# Shaping a nanobody against a bacterial PIN domain

Our target is a bacterial PIN domain-containing protein: MKFLLDTHAFIWLNSSPEKLSARVRGHCEQGTDRFYLSLVSPWEMQIKRQLGKLSYDPINDQLVRANLDRNNINLLPISLVHVEQLAQLPMHHRDPFDRMLVAQAQIEGMTLITADTALAPYDVAILW

And here is the nanobody we start from: EVQLLESGGGEVQPGGSLRLSCAASGFTFSNFPMSWYRQAPGKQREWVSVILQDGSTNYAESVKGRFTISRDNAKNTLYLQMSSLRAEDTAVYYCAKVQYVDDEPPESDVAYWGQGTLVTVKP

The predicted pose of the binder on its target:
């Protein structure tokens, strides 16, 4: 299966894997699934770090790439089709980062990895 | 609007076979786990089988080896092939769209239910 990590799941995978659910950890350990990180997540992390709301060090190209390689995570760029899909999302909440992740998961046929139950009303399957 | 329309129920003799179908619409069928549940008269609804997006399957112990779940993503249709039917298999069978990836999804993870189709195994 193809899985899209939300920003928190990516952070926890690298720093606090015990905060991931047993199902998420089981899929990570099997090695048969494909994991993706959207560019939305490093973008969100940079904003929060600049605002002093995130202390995860450091957020640079070398560290991000090393974490992706270590965990066999594929980087998912943002395309115009993903941006266009936002117009089809109902207005359940306003977090632009989460909304882009939902849109990308829908277009790419990915299951979203998230602990956030607020995303359940969207037309996206969830692993947790 | 999500719709799940079951068909293929009916009466059958013990040891017989039936194939249930569930026509799905109103969502991207291939992107979700799909499941069958059943409810015998006077009993709680119970999980029967699940098929994940990648085609992997799991079964309740009571039906393992006798029932086969499958999906046709091109036709947006879920199937349950039932064989070696027993009196205890008599129930209303429900098609379900499941929100979470799980090998044994609880009812609380069902996003939408079908109307059900009755299977009666004659004594």
């Amino acid at each position: 299966m193809k899985f899209l990590l939300d920003t928190h799941a990516f952070i926890w995978l690298n720093s606090s894997p015990e905060k991931l659910s047993a199902r998420v950890r089981g899929h990570c350990e099997q090695g048969t699934d494909r994991f993706y990180l959207s560019l939305v997540s490093p973008w969100e992390m940079q904003i929060k770090r600049q605002l002093g709301k995130l202390s995860y060090d450091p957020i640079n190209d070398q560290l991000v790439r090393a974490n992706l390689d270590r965990n066999n995570i594929n980087l998912l760029p943002i395309s115009l089709v993903h941006v266009e899909q936002l117009a089809q999302l109902p207005m359940h909440h306003r977090d632009p980062f989460d909304r882009m992740l939902v849109a990308q998961a829908q277009i790419e046929g990915m299951t979203l990895i998230t602990a956030d139950t607020a995303l359940a009303p969207y037309d996206v399957a969830i692993l947790w | 609007e999500v719709q799940l329309l079951e068909s293929g129920g009916g009466e059958v003799q013990p040891g017989g076979s039936l194939r249930l179908s569930c026509a799905a619409s109103g969502f991207t069928f291939s992107n979700f786990p799909m499941s069958w549940y059943r409810q015998a008269p006077g009993k709680q609804r119970e999980w029967v089988s699940v098929i994940l997006q990648d085609g992997s399957t799991n079964y309740a112990e009571s039906v393992k080896g006798r029932f086969t779940i499958s999906r046709d993503n091109a036709k947006n249709t879920l199937y349950l092939q039932m064989s070696s039917l027993r009196a205890e298999d008599t129930a209303v069978y429900y098609c379900a769209k499941v929100q979470y990836v799980d090998d044994e999804p609880p009812e609380s993870d069902v996003a939408y239910w079908g109307q059900g189709t009755l299977v009666t195994v004659k004594p």

Let's look at the site, numbering each chain sequentially rather than by an antibody scheme. The binder's CDR3 runs alongside the target's C-terminal stretch, pairing backbone to backbone with target I126 and forming salt bridges with target D123 and R23. CDR1 rests against target D123, V124 and A125, while CDR2 meets target M1 and T111.

All the structures and binding effects we'll discuss are computed rather than measured. Each design makes one mutation in the best binder so far, which we'll call the incumbent.

## 1. Q99S

We begin in CDR3, shortening Q99 to serine. The glutamine lies against target A120, hydrogen-bonds to the backbone of A120 and V124, and pairs its own backbone with I126.

The mutation is expected to reduce affinity, so we keep the starting design. No reliable binding pose emerges. Serine is probably too short to reach those backbone groups.

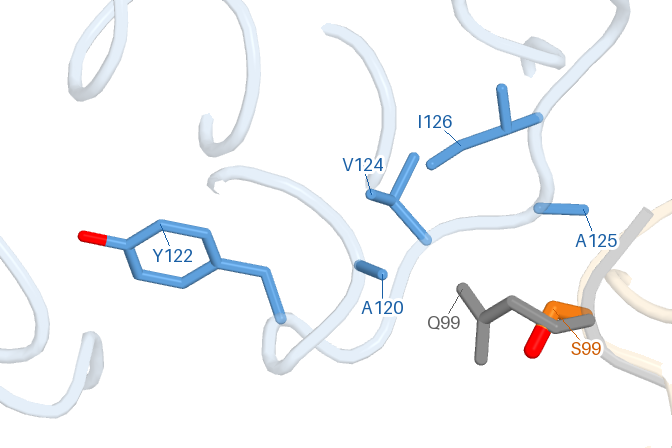
Q99S overlaid on the earlier pose, with the old side chain gray, the new one orange, and target A120, Y122, V124, A125 and I126 blue. In every panel, a dashed line is a polar contact in that particular model; the discussion ignores those that don't recur across predictions.

## 2. P33L

Next, leucine replaces P33, a CDR1 residue that only grazes target A125.

Predicted affinity falls, and proline stays. The new contacts are uncertain, but the proline ring may matter more for shaping the loop than for touching the target.

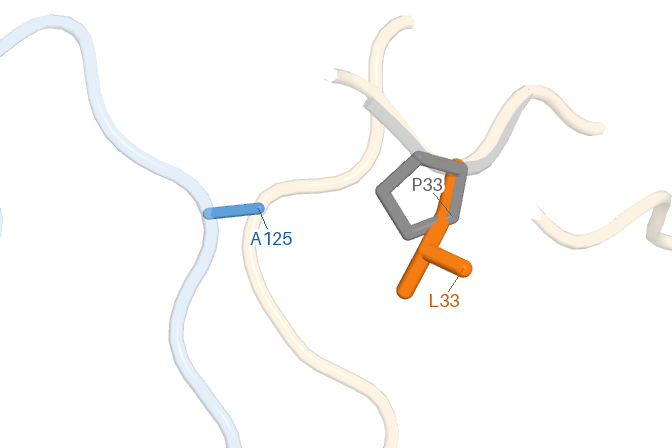
P33L overlaid on the earlier pose, beside target A125.

## 3. V101Q

Back in CDR3, V101 becomes glutamine. The valine nestles against target M1 and L127, and its backbone hydrogen-bonds with that of I126.

We expect reduced affinity here, and the complex cannot be modelled with confidence. A long polar side chain is plausibly a poor partner for those hydrophobic neighbours.

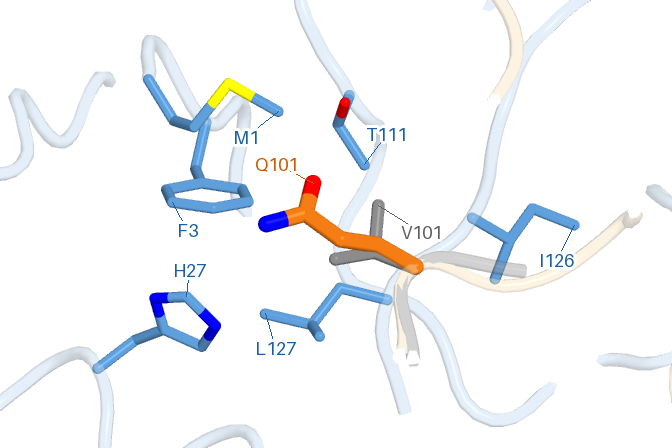
V101Q among target M1, F3, H27, T111, I126 and L127.

## 4. V101S

What about serine at the same position? We again start from valine, tucked against target M1 and L127.

This too is expected to reduce affinity, so valine remains. Again there is no dependable pose. With both a larger and a smaller polar residue losing, hydrophobic character looks important, perhaps along with valine's preference for an extended backbone.

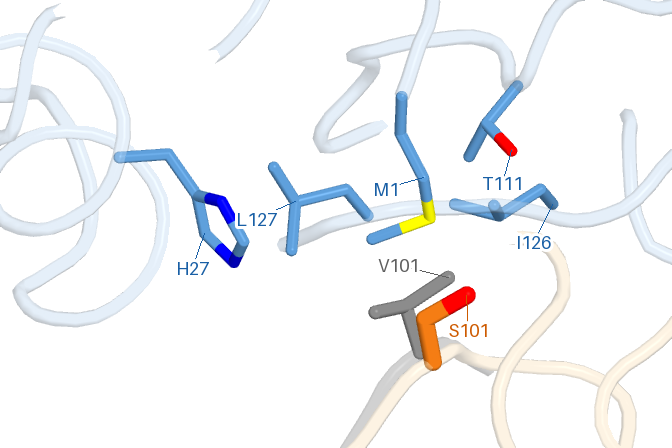
V101S overlaid on the earlier pose, near target M1, T111, I126 and L127.

## 5. D54Y

Now to CDR2, where tyrosine replaces D54. The aspartate touches target M1 and sits near another negative charge, target D33.

The prediction is weaker binding, and the incumbent holds. You might think removing a like charge would help. Perhaps the ring is too bulky, though we have no trustworthy pose to check.

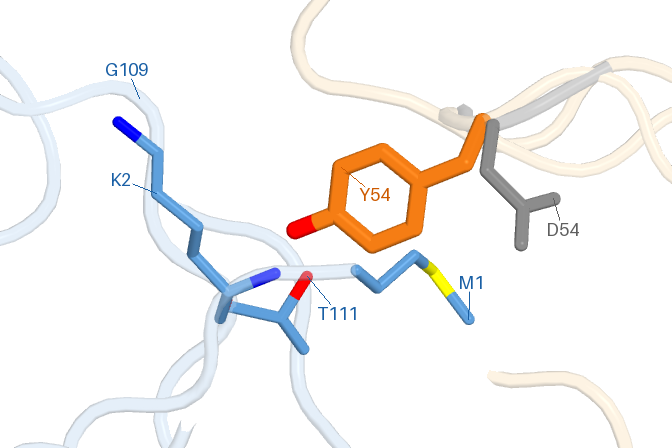
D54Y overlaid on the earlier pose, near target M1, K2, G109 and T111.

## 6. T28R

In CDR1, T28 becomes arginine. The threonine makes only glancing contact with target D123.

This mutation is expected to enhance affinity, and we carry it forward. R28 lies against target Q106, and elsewhere binder Q99 gains a hydrogen bond to the backbone of target Y122. No salt bridge to D123 appears for the arginine, so the benefit seems to come from longer reach and a better-seated CDR3.

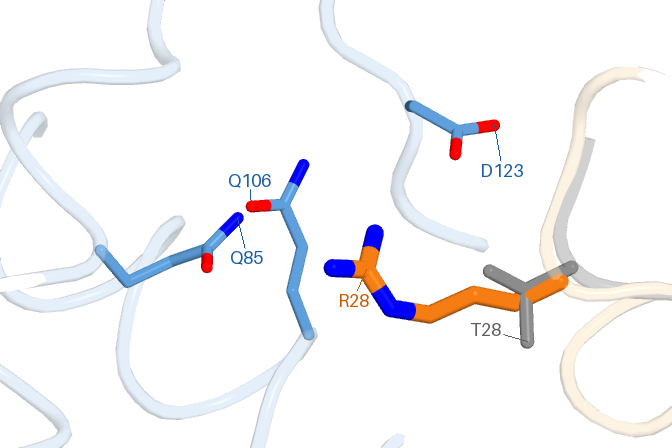
T28R with target Q85, Q106 and D123.

## 7. F32H

With R28 in place, histidine replaces F32, the CDR1 ring that covers target D123, V124 and A125.

Expected affinity drops sharply, and the mutation is discarded. The binder's placement becomes uncertain. A smaller, more polar ring probably covers this stretch less well.

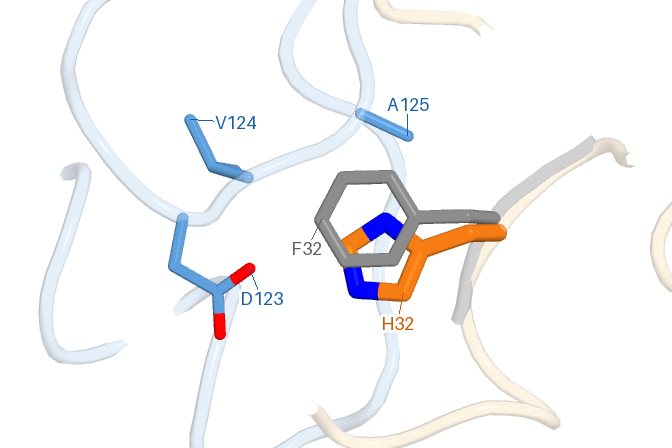
F32H overlaid on the earlier pose, against target D123, V124 and A125.

## 8. F32W

Now the same phenylalanine, resting on target D123 through A125, becomes tryptophan.

A large reduction in affinity is expected here too, with no convincing pose, so F32 stays. Together with histidine, this suggests that aromatic character isn't enough: the ring's size and shape seem to matter.

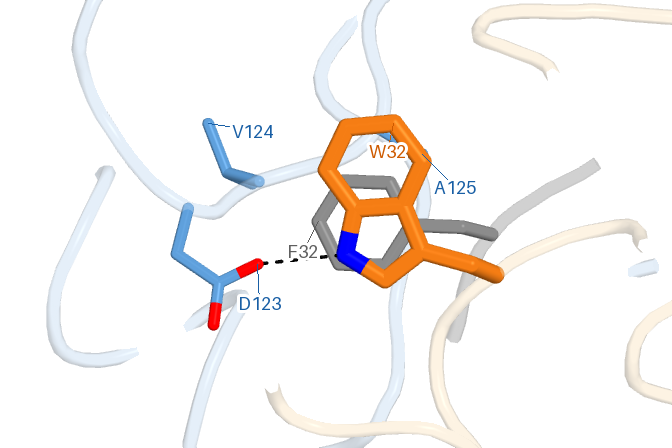
F32W against target D123, V124 and A125.

## 9. Q53Y

In CDR2, tyrosine replaces Q53, which leans on target M1 and hydrogen-bonds to T111.

This is expected to reduce affinity greatly, so we retain glutamine. We can't trust the new contacts, but a rigid ring would probably struggle to reproduce the flexible amide's hydrogen bond.

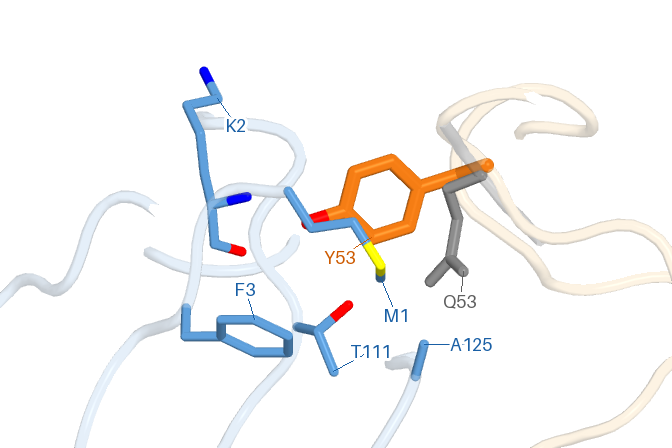
Q53Y overlaid on the earlier pose, near target M1, K2, F3, T111 and A125.

## 10. D103P

Further along CDR3, D103 becomes proline. The aspartate has no consistent contact with the target.

Predicted affinity rises, and P103 joins R28 in the incumbent. The proline only brushes target R23, so contacts hardly explain the gain. It may stiffen the loop in a useful shape, or losing the charge may help.

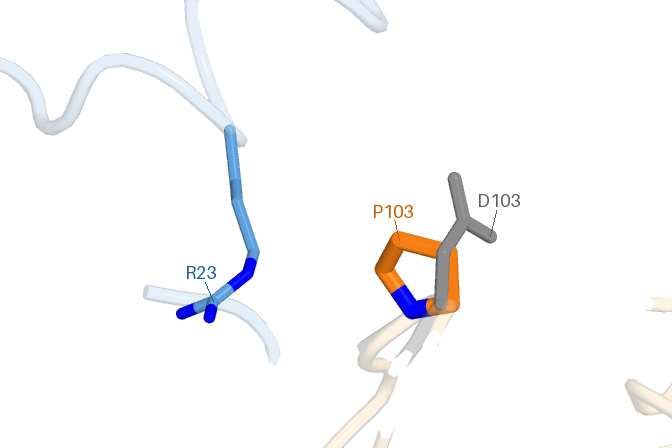
D103P beside target R23.

## 11. F32H

Histidine returns to position 32, now with P103 present. The incumbent's F32 still covers target D123, V124 and A125.

Much weaker binding is predicted, again without a settled pose, and we keep phenylalanine. The CDR3 change apparently does nothing to relax this patch's preference.

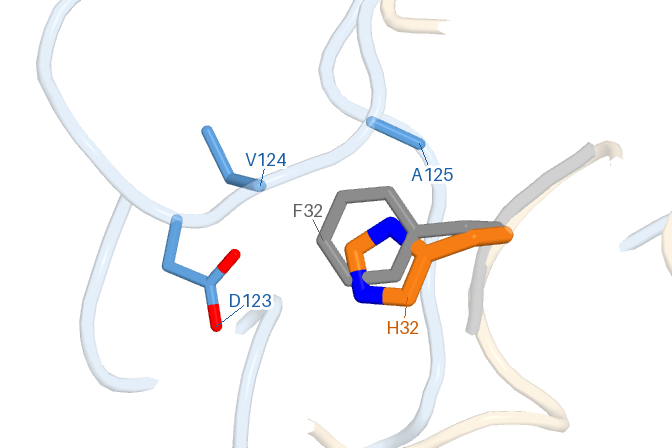
F32H overlaid on the earlier pose, with target D123, V124 and A125.

## 12. P33L

We also revisit leucine at position 33, this time alongside R28 and P103. P33 still just skims target A125.

The expected loss of affinity is large, and the incumbent stands. No reliable pose is found. Losing in both backgrounds supports the idea that this proline holds CDR1 in shape, perhaps positioning neighbouring F32.

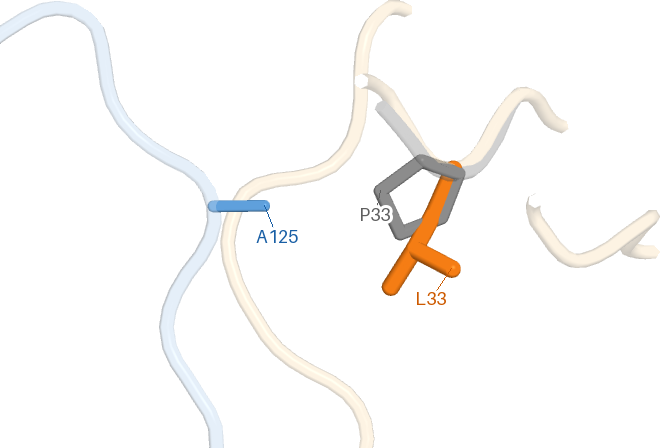
P33L overlaid on the earlier pose, with target A125.

## 13. D54Y

On the same incumbent, tyrosine again replaces D54, which remains against target M1 and close to D33.

The mutation is expected to reduce affinity substantially, so aspartate stays. This time we have contacts to read: Y54 still touches target M1, but binder L52 loses its own contact with that methionine. The ring may disturb how CDR2 fits around M1, which could also explain design 5.

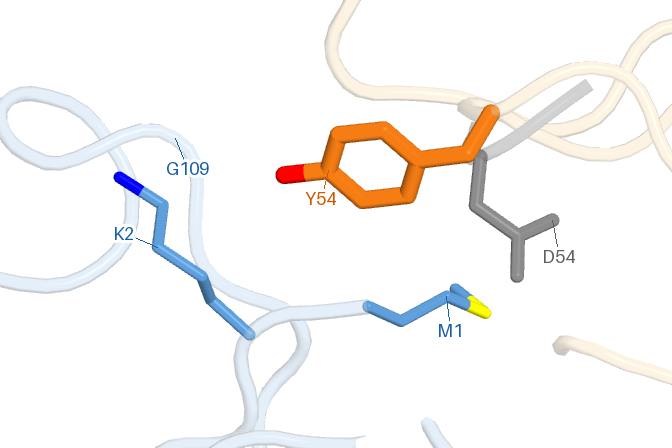
D54Y with target M1, K2 and G109.

## 14. N31Y

In CDR1, N31 becomes tyrosine. The incumbent's asparagine hydrogen-bonds to the backbone of target Q106.

Modelled affinity falls steeply, and we leave N31 alone. The variant can't be placed with confidence. Tyrosine likely forfeits that short-range hydrogen bond and adds bulk where there is little room.

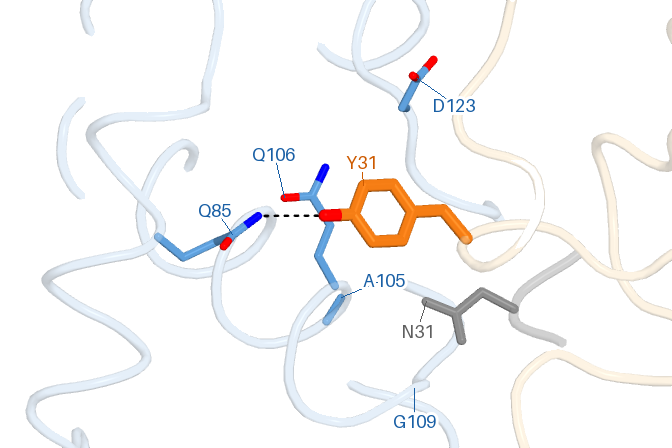
N31Y with target Q85, A105, Q106, G109 and D123.

## 15. D102N

In CDR3, asparagine replaces D102, which lies against target R23 and forms a salt bridge with it.

This is expected to enhance affinity, and it becomes the incumbent. N102 stays against R23, but the salt bridge is gone, so the contacts don't explain the improvement. One possibility is that a neutral amide costs less to withdraw from water than a carboxylate.

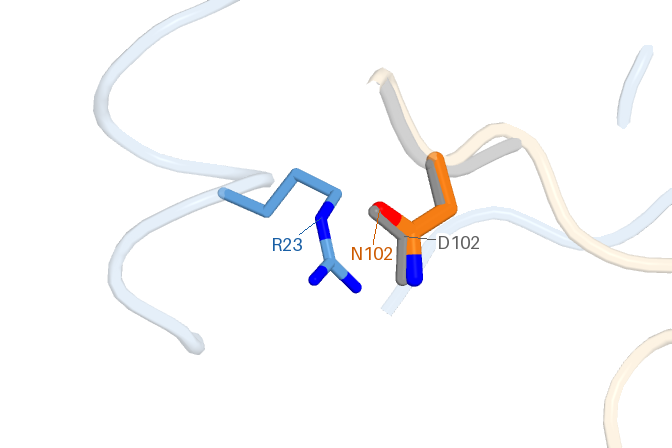
D102N beside target R23.

## What this target wants

The best design overall carries T28R, D103P and D102N: EVQLLESGGGEVQPGGSLRLSCAASGFRFSNFPMSWYRQAPGKQREWVSVILQDGSTNYAESVKGRFTISRDNAKNTLYLQMSSLRAEDTAVYYCAKVQYVNPEPPESDVAYWGQGTLVTVKP

Its interface is confidently modelled, and its predicted affinity is far better than the starting design's.

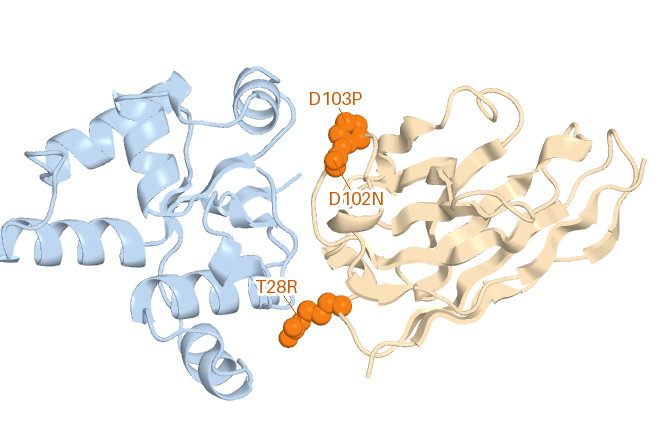
The whole final complex, with the target pale blue, the binder pale orange, and the side chains changed by T28R, D103P and D102N as orange spheres.

So what do we take away? The predictions favor a CDR3 that pairs with the backbone of target I126, with glutamine at 99 reaching nearby backbone groups and hydrophobic valine at 101 against target M1, T111 and L127. Binder K97 and Y100 contact target D123 and I126 respectively, though neither is varied here.

In CDR1, they favor asparagine at 31 for its hydrogen bond, phenylalanine at 32 over target D123 to A125, and proline at 33. In CDR2, they favor keeping Q53 and D54, which gather with L52 around target M1.

The predicted gains come around that core: a long arginine at 28 reaching target Q106, and a neutral amide at 102 and proline at 103 near target R23. The predictions argue against serine at 99, polar replacements at 101, histidine or tryptophan at 32, leucine at 33, and bulky tyrosine at 31, 53 or 54.